The nanobody described here covered a patch made largely of loops on its target, an HTH marR-type domain-containing protein. One loop offered mostly nonpolar side chains, another carried exposed backbone and acidic groups, and neighboring strands and helix residues completed the surface. Every structure and binding outcome below came from computation rather than experiment.

Target sequence: MDQIDRILTQWHLERPDLEVAPMGTIGRIKRLNQHLMRSMEKTWAAHGLNAASFDVLATLRRAGLPYALSPSNLMVSTMVTSGTMTNRIDQLEKAGLVERVRNPDDGRGLLISLSPQGHALIDKAVTAHVETQAKLIATLTGEQRIQLDDLLRQLLGGFERQI

Starting nanobody sequence: EVQLVESGGGVVQPGGSLRLSCAASGFTLGSYFMYWYRQAAGIERELIAAIMSNGLIGYVDSVKGRFTISRDNSENTMYLQMNSLRAEDTGLYYCARVRLTKDGPKPDTVDIWGQGTLVTVSS

Modelled complex:
Amino acid sequence: MDQIDRILTQWHLERPDLEVAPMGTIGRIKRLNQHLMRSMEKTWAAHGLNAASFDVLATLRRAGLPYALSPSNLMVSTMVTSGTMTNRIDQLEKAGLVERVRNPDDGRGLLISLSPQGHALIDKAVTAHVETQAKLIATLTGEQRIQLDDLLRQLLGGFERQI
Amino acid sequence: EVQLVESGGGVVQPGGSLRLSCAASGFTLGSYFMYWYRQAAGIERELIAAIMSNGLIGYVDSVKGRFTISRDNSENTMYLQMNSLRAEDTGLYYCARVRLTKDGPKPDTVDIWGQGTLVTVSS
């Protein structure tokens, strides 16, 4: 019996008219996310990164050669607003991990590119990140992971298709 | 006026080495993203190595650790050092200048191709 079970028992006693099972599911997802994020944040911090900086660098790295994307394509890939993306790029540029690259034929094109330092850092950080994730989910069997992933995909699909 | 000229291709045995050169004229090579492509018979050109204007270098997995891209901005020339050559490395090797757009590099963003230099790896 976990803490969520205790909360549901209290609600069942006080309001037996309410169907509270969804509160349990959503409550466990919320608590799980808090634990997962804390562990991943430790790994990112060991490389001088946080969730925001890791997300941008990883997106550039997995895009493949030449590890450069427009701010618009970064926004699509990271699912953040333009204002948020500008701030993230500014912080990463100050840290020397990305660079703004202009079209030499005209000044209107702008890409965000990994710097050599940023490329080396994200390669190491991604390797460590995957190791952290493997440990975090190790309690589940491979079959259980597939089942969980299918259910999460189903739930997310309902929300992300609304747009 | 604006040209890329490759040289250094030839016939080599498996395990051998070659060094390709790409001389640029009419523009400053170091200001652009510069690519090496190769084309085997009956196959589309494939990107194999890149050097970006900021000096970042990247390779596809099939050549990583065996090929080294570099440039000499004072000679306006890019190089591809190819070591541990294999039969599957046989093909026509092109250097290319990339035109950057606001949407980033895309498969059709090469605006200048060299003529190509042939590399044959045969036992």
């Amino acid at each position: 019996m976990d803490q969520i079970d205790r909360i549901l028992t209290q609600w069942h006693l006080e309001r037996p008219d309410l169907e509270v099972a969804p509160m349990g599911t959503i409550g466990r997802i919320k608590r799980l996310n808090q634990h997962l994020m804390r562990s991943m944040e430790k790994t990112w911090a060991a490389h001088g990164l946080n969730a925001a900086s890791f997300d941008v660098l990883a997106t550039l790295r997995r895009a493949g050669l030449p590890y450069a994307l427009s701010p618009s394509n970064l926004m699509v890939s990271t699912m953040v607003t333009s204002g948020t993306m500008t701030n993230r790029i500014d912080q990463l540029e100050k840290a020397g991990l990305v660079e703004r690259v202009r079209n030499p034929d005209d000044g209107r094109g702008l890409l965000i590119s990994l710097s050599p330092q940023g490329h080396a850092l994200i390669d190491k950080a991604v390797t460590a990140h995957v190791e952290t994730q493997a440990k975090l989910i190790a309690t589940l069997t491979g079959e259980q992971r597939i089942q969980l992933d299918d259910l999460l995909r189903q739930l997310l699909g309902g929300f992300e298709r609304q747009i | 006026e604006v040209q890329l000229v490759e040289s250094g291709g030839g016939v080599v045995q498996p395990g051998g080495s070659l060094r390709l050169s790409c001389a640029a004229s009419g523009f400053t090579l170091g200001s652009y993203f510069m690519y090496w492509y190769r084309q085997a018979a009956g196959i589309e050109r494939e990107l194999i190595a890149a050097i970006m204007s900021n000096g970042l270098i990247g390779y596809v997995d099939s050549v990583k650790g065996r090929f080294t891209i570099s440039r000499d901005n004072s000679e306006n020339t890019m190089y591809l050092q190819m070591n541990s050559l294999r039969a599957e490395d046989t093909g026509l090797y092109y250097c290319a200048r990339v035109r950057l757009t606001k949407d980033g590099p895309k498969p059709d963003t090469v605006d200048i191709w060299g003529q190509g230099t042939l590399v044959t790896v045969s036992s």

Numbering runs sequentially along each chain and follows no antibody scheme. Each step edited the incumbent, meaning the best design up to that point, and was compared with it.

## Step 1: M52W

Binder Met52, in CDR2, rested against target Pro66 and Tyr67. The predicted outcome of swapping it for tryptophan was a loss of affinity.

The variant could not be placed reliably on the target. A rigid indole may have been too bulky for a space that suited flexible methionine.

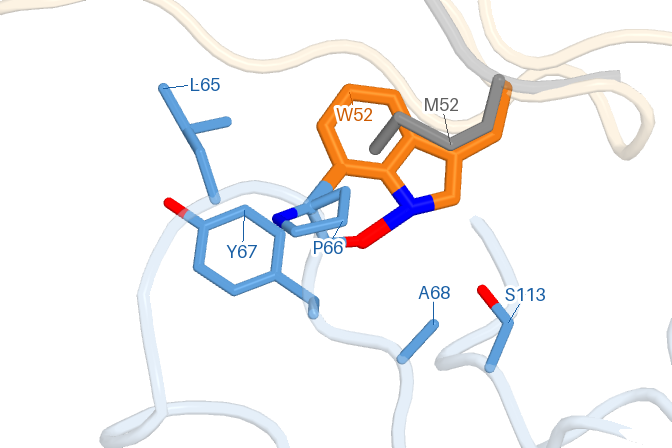
M52W near target Pro66 and Tyr67, with the old side chain in gray, the new one in orange and target residues in blue. In every panel, a dashed line is a polar contact in that particular model; some don't hold up in repeat predictions, and the text doesn't count them.

## Step 2: P105Y

Tyrosine replaced binder Pro105, a CDR3 residue lying against target Pro66. Relative to the incumbent, P105Y was predicted to bind worse.

No dependable binding arrangement emerged. Proline restricts the backbone, so the edit may have disturbed the shape of CDR3 as well as its local fit.

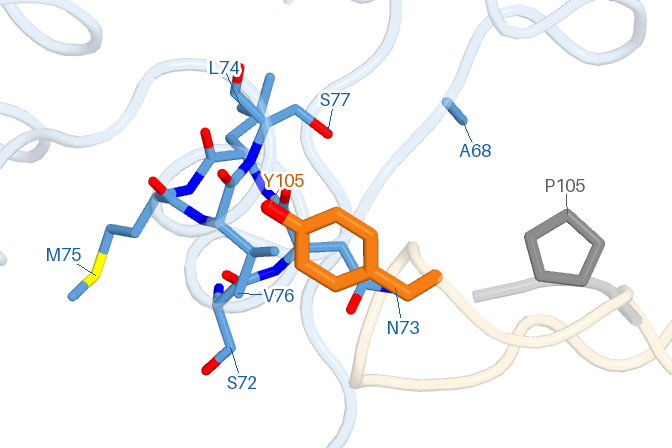
P105Y laid onto the earlier design's pose, near target Ala68, Ser72 and Asn73.

## Step 3: F33W+P107G

Binder Phe33, in CDR1, touched target Pro66, Ala68 and Val101, while Pro107, in CDR3, had no lasting contact. With tryptophan and glycine in their places, the variant was modelled as a far stronger binder. It became the incumbent, carrying both edits forward.

Trp33 kept the old contacts and also reached target Leu111 and Ser113, whereas Gly107 only grazed Leu111. Binder Arg99 gained contact with target Asn103 and a salt bridge to Asp106, and binder Asn54 met target Pro116. Target Asp105 lost its hydrogen bond from binder Tyr32 but also a repulsive neighbor, binder Asp111. Binder Leu56 left target Tyr67.

The larger ring plausibly covered the nonpolar surface more fully, and glycine may have let CDR3 settle differently. Neither edit was tried alone, so the credit could not be divided.

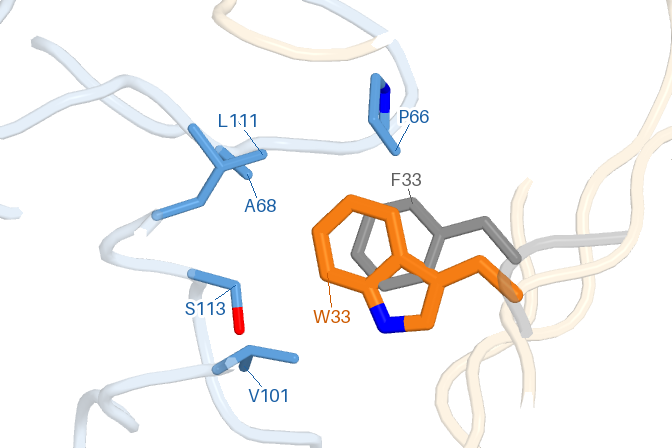
F33W among target Pro66, Ala68, Val101, Leu111 and Ser113.

## Step 4: R99E+P105Y

In the binder's CDR3, Arg99 lay against target Asn103 and formed salt bridges with Asp105 and Asp106, while the Pro105 backbone now hydrogen-bonded to target Asn73. For R99E+P105Y, the prediction was reduced affinity.

Glu99 paired with target Arg108 instead. Tyr105 kept the backbone bond and leaned on target Leu69 and Asn73, and binder Asp108 settled against target Pro66. These additions may not have repaid the loss of a positive charge beside the acidic loop, though either edit could have been responsible.

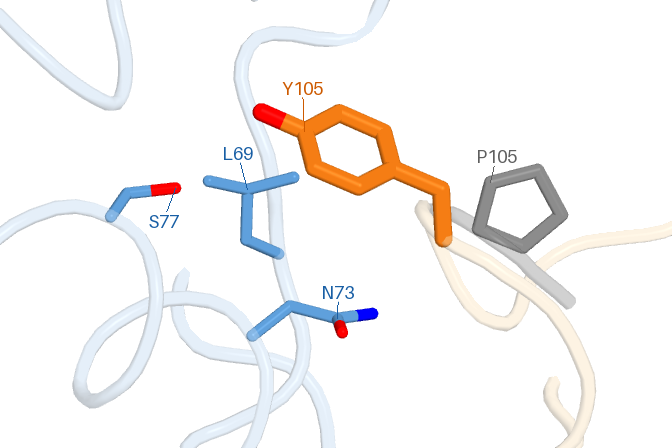
P105Y with target Leu69, Asn73 and Ser77.

## Step 5: M52G+G107Q

Binder Met52, which touched target Pro66, became glycine, and binder Gly107, which brushed target Leu111, became glutamine. Compared with the incumbent, the pair was expected to bind far worse.

Neither new residue held a contact, and the nanobody shifted. Its Trp33 left target Ala68, Val101 and Leu111 and picked up Leu65, while its Leu56 and Leu100 met target Tyr67 and Pro66, respectively. Methionine may have helped seat the tryptophan, or glutamine may have undone a loop shape that glycine allowed.

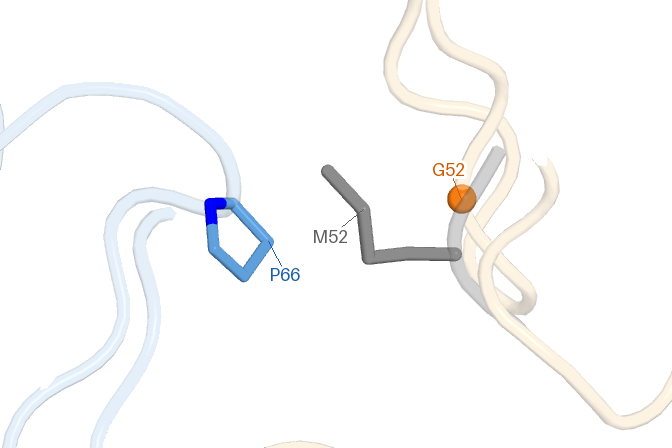
M52G beside target Pro66.

## Step 6: Y32V+G58I

Binder Tyr32, in CDR1, sat against target Pro104, and binder Gly58, in CDR2, skimmed target Leu65. As a variant of the incumbent, Y32V+G58I was a much weaker predicted binder.

There was no trustworthy complex to inspect. Valine might have fallen short of the proline, and isoleucine might have crowded the leucine.

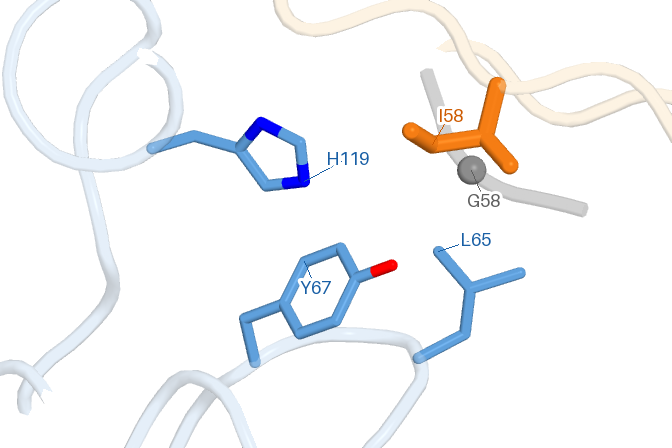
G58I near target Leu65, Tyr67 and His119.

## Step 7: K106A

Binder Lys106, in CDR3, hydrogen-bonded to the backbone of target Ala63 and Leu65. The computed outcome of trimming it to alanine was a large loss of affinity.

The nanobody's placement became uncertain. Lysine can extend its amino group to exposed backbone carbonyls and alanine cannot, so this single edit probably removed an anchor.

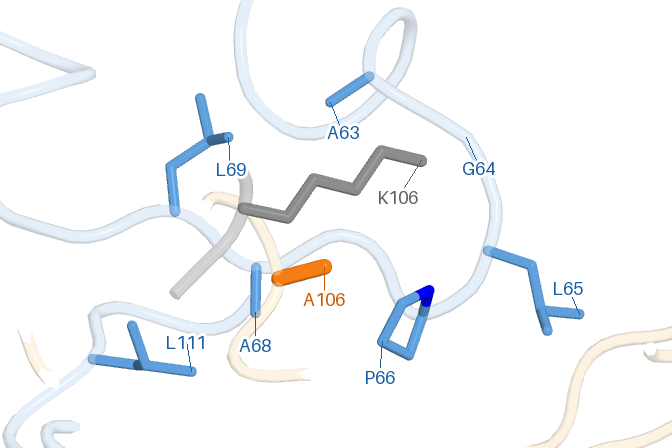
K106A with target Ala63, Gly64, Leu65 and Pro66.

## Step 8: R99D+L100F

Both edits fell in CDR3. Binder Arg99 paired with target Asp105 and Asp106, and binder Leu100 nestled among target Val101, Arg102, Asn103 and Leu111, with a backbone hydrogen bond to Asn103. Relative to the incumbent, R99D+L100F was predicted to bind much worse.

Asp99 hydrogen-bonded to target Asn103 but made no salt bridges. Phe100 kept most of leucine's contacts but lost target Leu111. Binder Tyr32 regained its bond to target Asp105, and binder Leu56 left target Leu114. Charge reversal beside an acidic loop was a likely cost, possibly compounded by the flat ring's poorer fit.

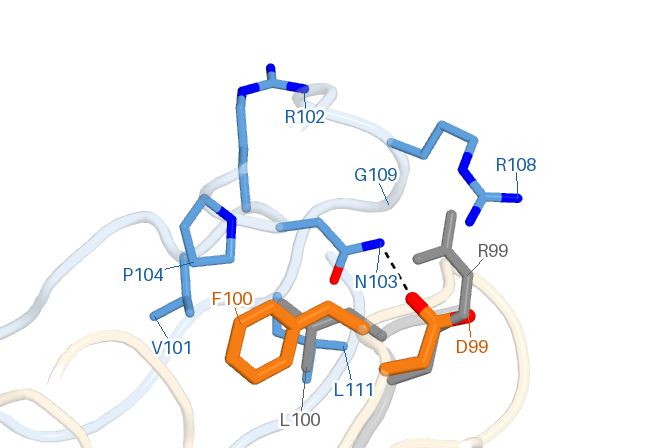
R99D+L100F near target Val101, Arg102, Asn103 and Leu111.

## Step 9: S31F+G58N

Binder Ser31, in CDR1, touched target Pro104, and binder Gly58 lay just within reach of target Leu65. With phenylalanine and asparagine there, the design was modelled as a far weaker binder.

No convincing complex formed, leaving the cause open. As in step 6, position 58 may have lacked room for a side chain, but each time another edit came with it.

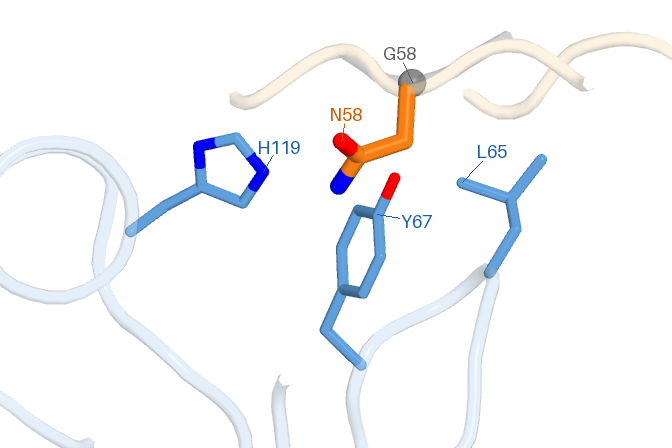
G58N laid onto the earlier design's pose, near target Leu65, Tyr67 and His119.

## Step 10: L100Y

Tyrosine replaced binder Leu100, which contacted target Val101, Arg102, Asn103 and Leu111. The predicted result was a steep drop in affinity.

Tyr100 retained the backbone bond to target Asn103 and lay against Gly109 and Leu111, but gave up the packing along Val101 to Asn103. The long aromatic side chain apparently could not sit where the compact leucine had.

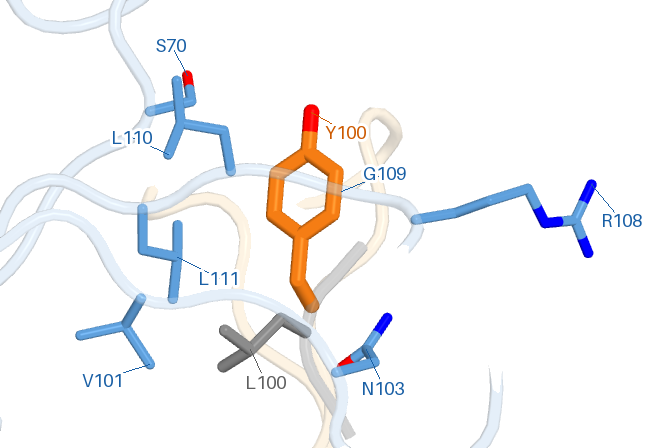
L100Y among target Val101, Asn103, Gly109 and Leu111.

## Step 11: P105Y

This edit returned on its own, in an incumbent whose Pro105 backbone hydrogen-bonded to target Asn73. Against that design, P105Y was expected to bind far worse.

As in step 2, the binding geometry was unresolved, consistent with a role for proline in shaping CDR3. The contacts did not explain why the penalty had been milder alongside R99E.

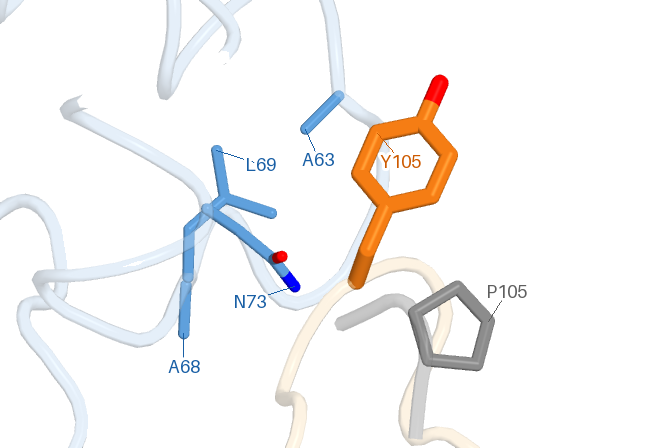
P105Y near target Ala63, Ala68, Leu69 and Asn73.

## Step 12: R99N

Binder Arg99, the partner of target Asn103, Asp105 and Asp106, became asparagine. The variant was computed to be a much weaker binder than the incumbent.

It had no reliable position on the target. A short, neutral amide cannot form salt bridges, so this isolated edit suggested that arginine's charge, reach or both mattered.

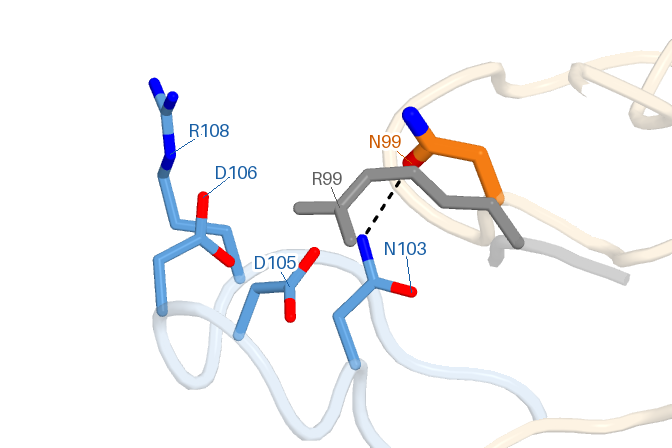
R99N near target Asn103, Asp105, Asp106 and Arg108.

## Step 13: L56I

Binder Leu56, in CDR2, fitted against target Leu114, Pro116 and His119. Exchanging it for its isomer, isoleucine, brought a large predicted loss of affinity.

Ile56 touched target Ser115 and Pro116 but missed Leu114 and His119. Binder Asn54 lost its packing against target Glu99 and Pro116, as did binder Arg99 against target Asn103, although binder Tyr32 bonded to target Asp105 again. Branching closer to the backbone probably spoiled the fit and unsettled neighboring residues.

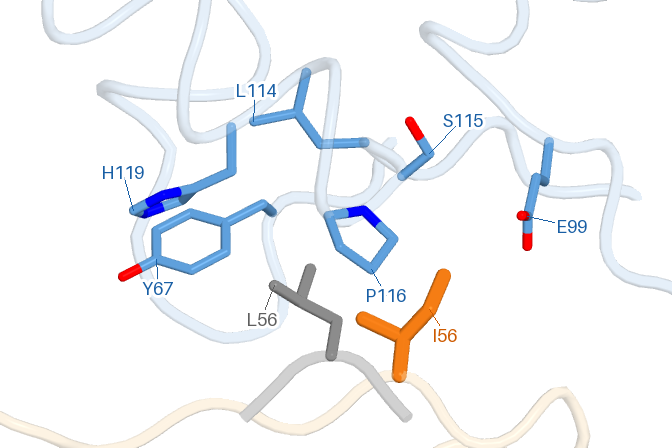
L56I with target Leu114, Ser115, Pro116 and His119.

## Step 14: W33Y+K106Y

Binder Trp33 spanned target Pro66, Ala68, Val101, Leu111 and Ser113, and binder Lys106 held the backbone of target Ala63 and Leu65. With tyrosine at both positions, the design was predicted to bind far worse than the incumbent.

Tyr33 hydrogen-bonded to target Ser113 but lost Ala68 and Leu111, and Tyr106 merely brushed target Ala63. Binder Met52 and Asp108 gained packing against target Tyr67 and Pro66, respectively, while binder Asn54 left target Pro116. Reduced nonpolar coverage and the missing lysine bonds could both have contributed.

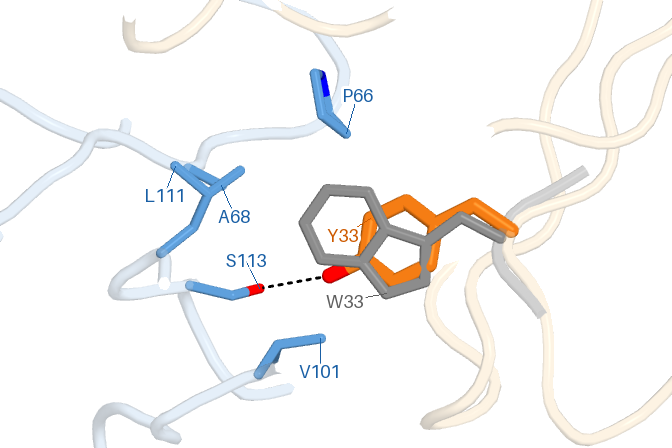
W33Y among target Pro66, Ala68, Val101, Leu111 and Ser113.

## Step 15: Y32R+Y59R

Arginine replaced both binder Tyr32, which rested on target Pro104, and binder Tyr59, a CDR2 residue in glancing contact with target Leu65. The result was a far weaker predicted binder.

The model gave no credible arrangement of the complex. Both sites faced nonpolar residues that may suit a ring better than a charge, but the effects could not be separated.

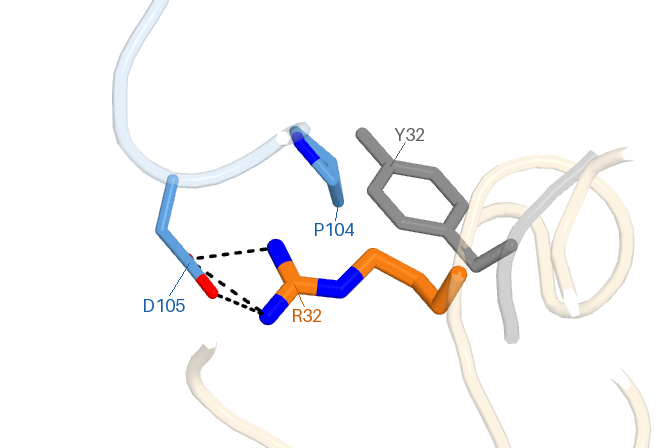
Y32R near target Pro104 and Asp105.

## Step 16: D108V

Binder Asp108, in CDR3, made only faint contact with target Pro66 and Leu111. The predicted outcome for D108V was a gain of affinity, and the variant became the incumbent.

Val108 itself only grazed target Leu111, but binder Lys106 now also lay against target Pro66. Removing a charge from nonpolar surroundings may have lowered the cost of shedding water, or valine may have helped position the loop.

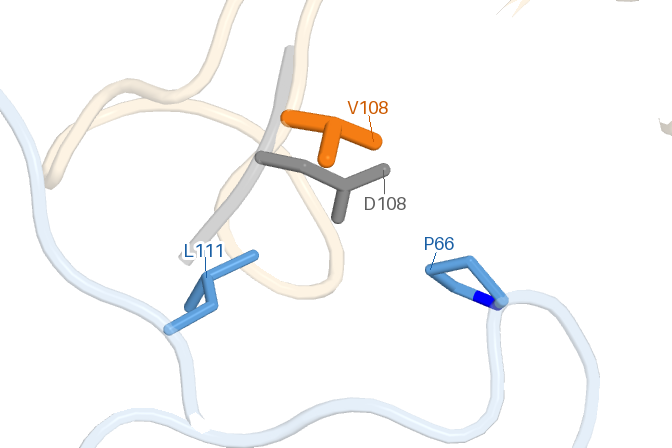
D108V with target Pro66 and Leu111.

## Step 17: S31D

Aspartate replaced binder Ser31, next to target Pro104. Relative to the new incumbent, S31D was expected to bind about the same, and it was not kept.

Asp31 touched the same proline. The position seemed able to accept another small polar residue, perhaps because the charge could face solvent.

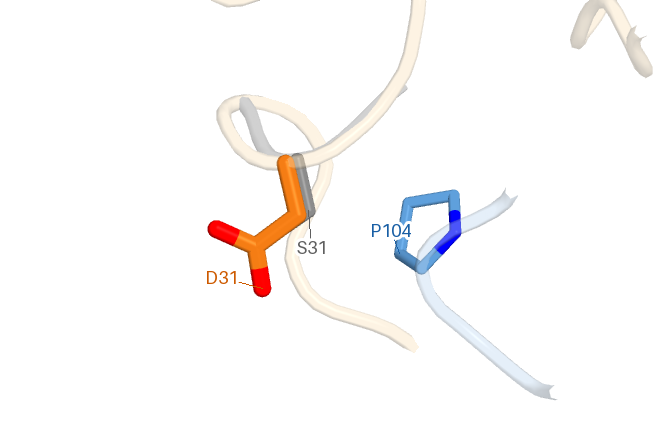
S31D beside target Pro104.

## Step 18: L100N

Binder Leu100 lay against target Val101, Arg102 and Leu111, its backbone bonded to Asn103. As a variant of the incumbent, L100N was modelled as a weaker binder.

Asn100 kept that bond, added hydrogen bonds to the backbone of target Val101 and Gly109, and touched Asn103, Gly109 and Leu111. Target Pro66 gained contact with binder Tyr35 but lost binder Lys106. The new bonds, which compete with water, probably did not make up for leucine's nonpolar packing.

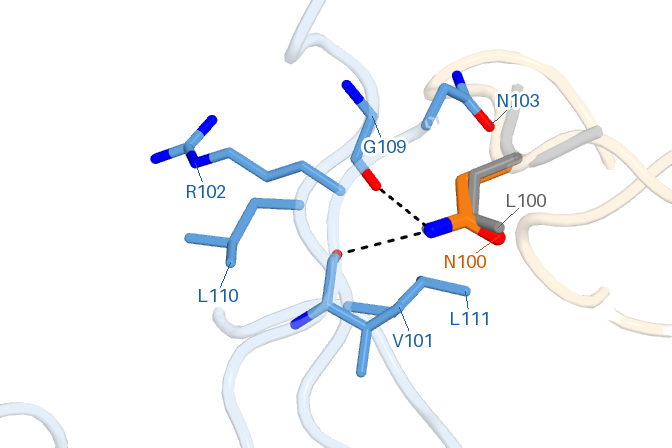
L100N among target Val101, Asn103, Gly109 and Leu111.

## The final design

The best design overall was F33W+P107G+D108V. It was predicted to bind far better than the start, with moderate confidence in the modelled interface.

Final nanobody sequence: EVQLVESGGGVVQPGGSLRLSCAASGFTLGSYWMYWYRQAAGIERELIAAIMSNGLIGYVDSVKGRFTISRDNSENTMYLQMNSLRAEDTGLYYCARVRLTKDGPKGVTVDIWGQGTLVTVSS

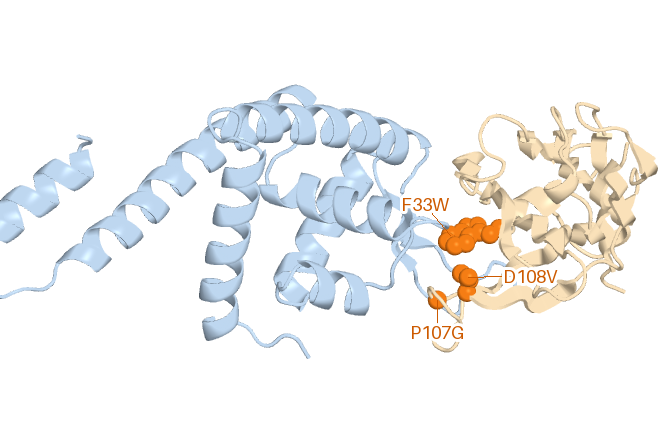
The whole final complex, with the target in pale blue, the binder in pale orange and the side chains that differ from the start as orange spheres.

## What this target wants from a binder

The predictions favored closely fitted nonpolar side chains. These included a broad tryptophan at binder position 33, spanning target Pro66 and the strand surface, and methionine at binder position 52. Leucine was preferred at binder position 56, against target Leu114, Pro116 and His119, and at binder position 100, against target Val101 and Leu111.

Around that core, they favored long, positive side chains: binder Arg99 for target Asp105 and Asp106, and binder Lys106 for the backbone of target Ala63 and Leu65. Binder Asn54 hydrogen-bonded to target Glu99 and the Leu114 backbone but was never varied. In CDR3, Pro105 outperformed tyrosine and Val108 outperformed aspartate. Support for the binder's Tyr32, Trp33, Gly58, Tyr59 and Gly107 came only from paired edits.

On the binder, the predictions argued against removing the positive charge at 99 or 106, placing tryptophan at 52, changing the branching at 56, or putting an aromatic ring or polar amide at 100. Extra hydrogen bonds did not help when they came at the expense of nonpolar fit.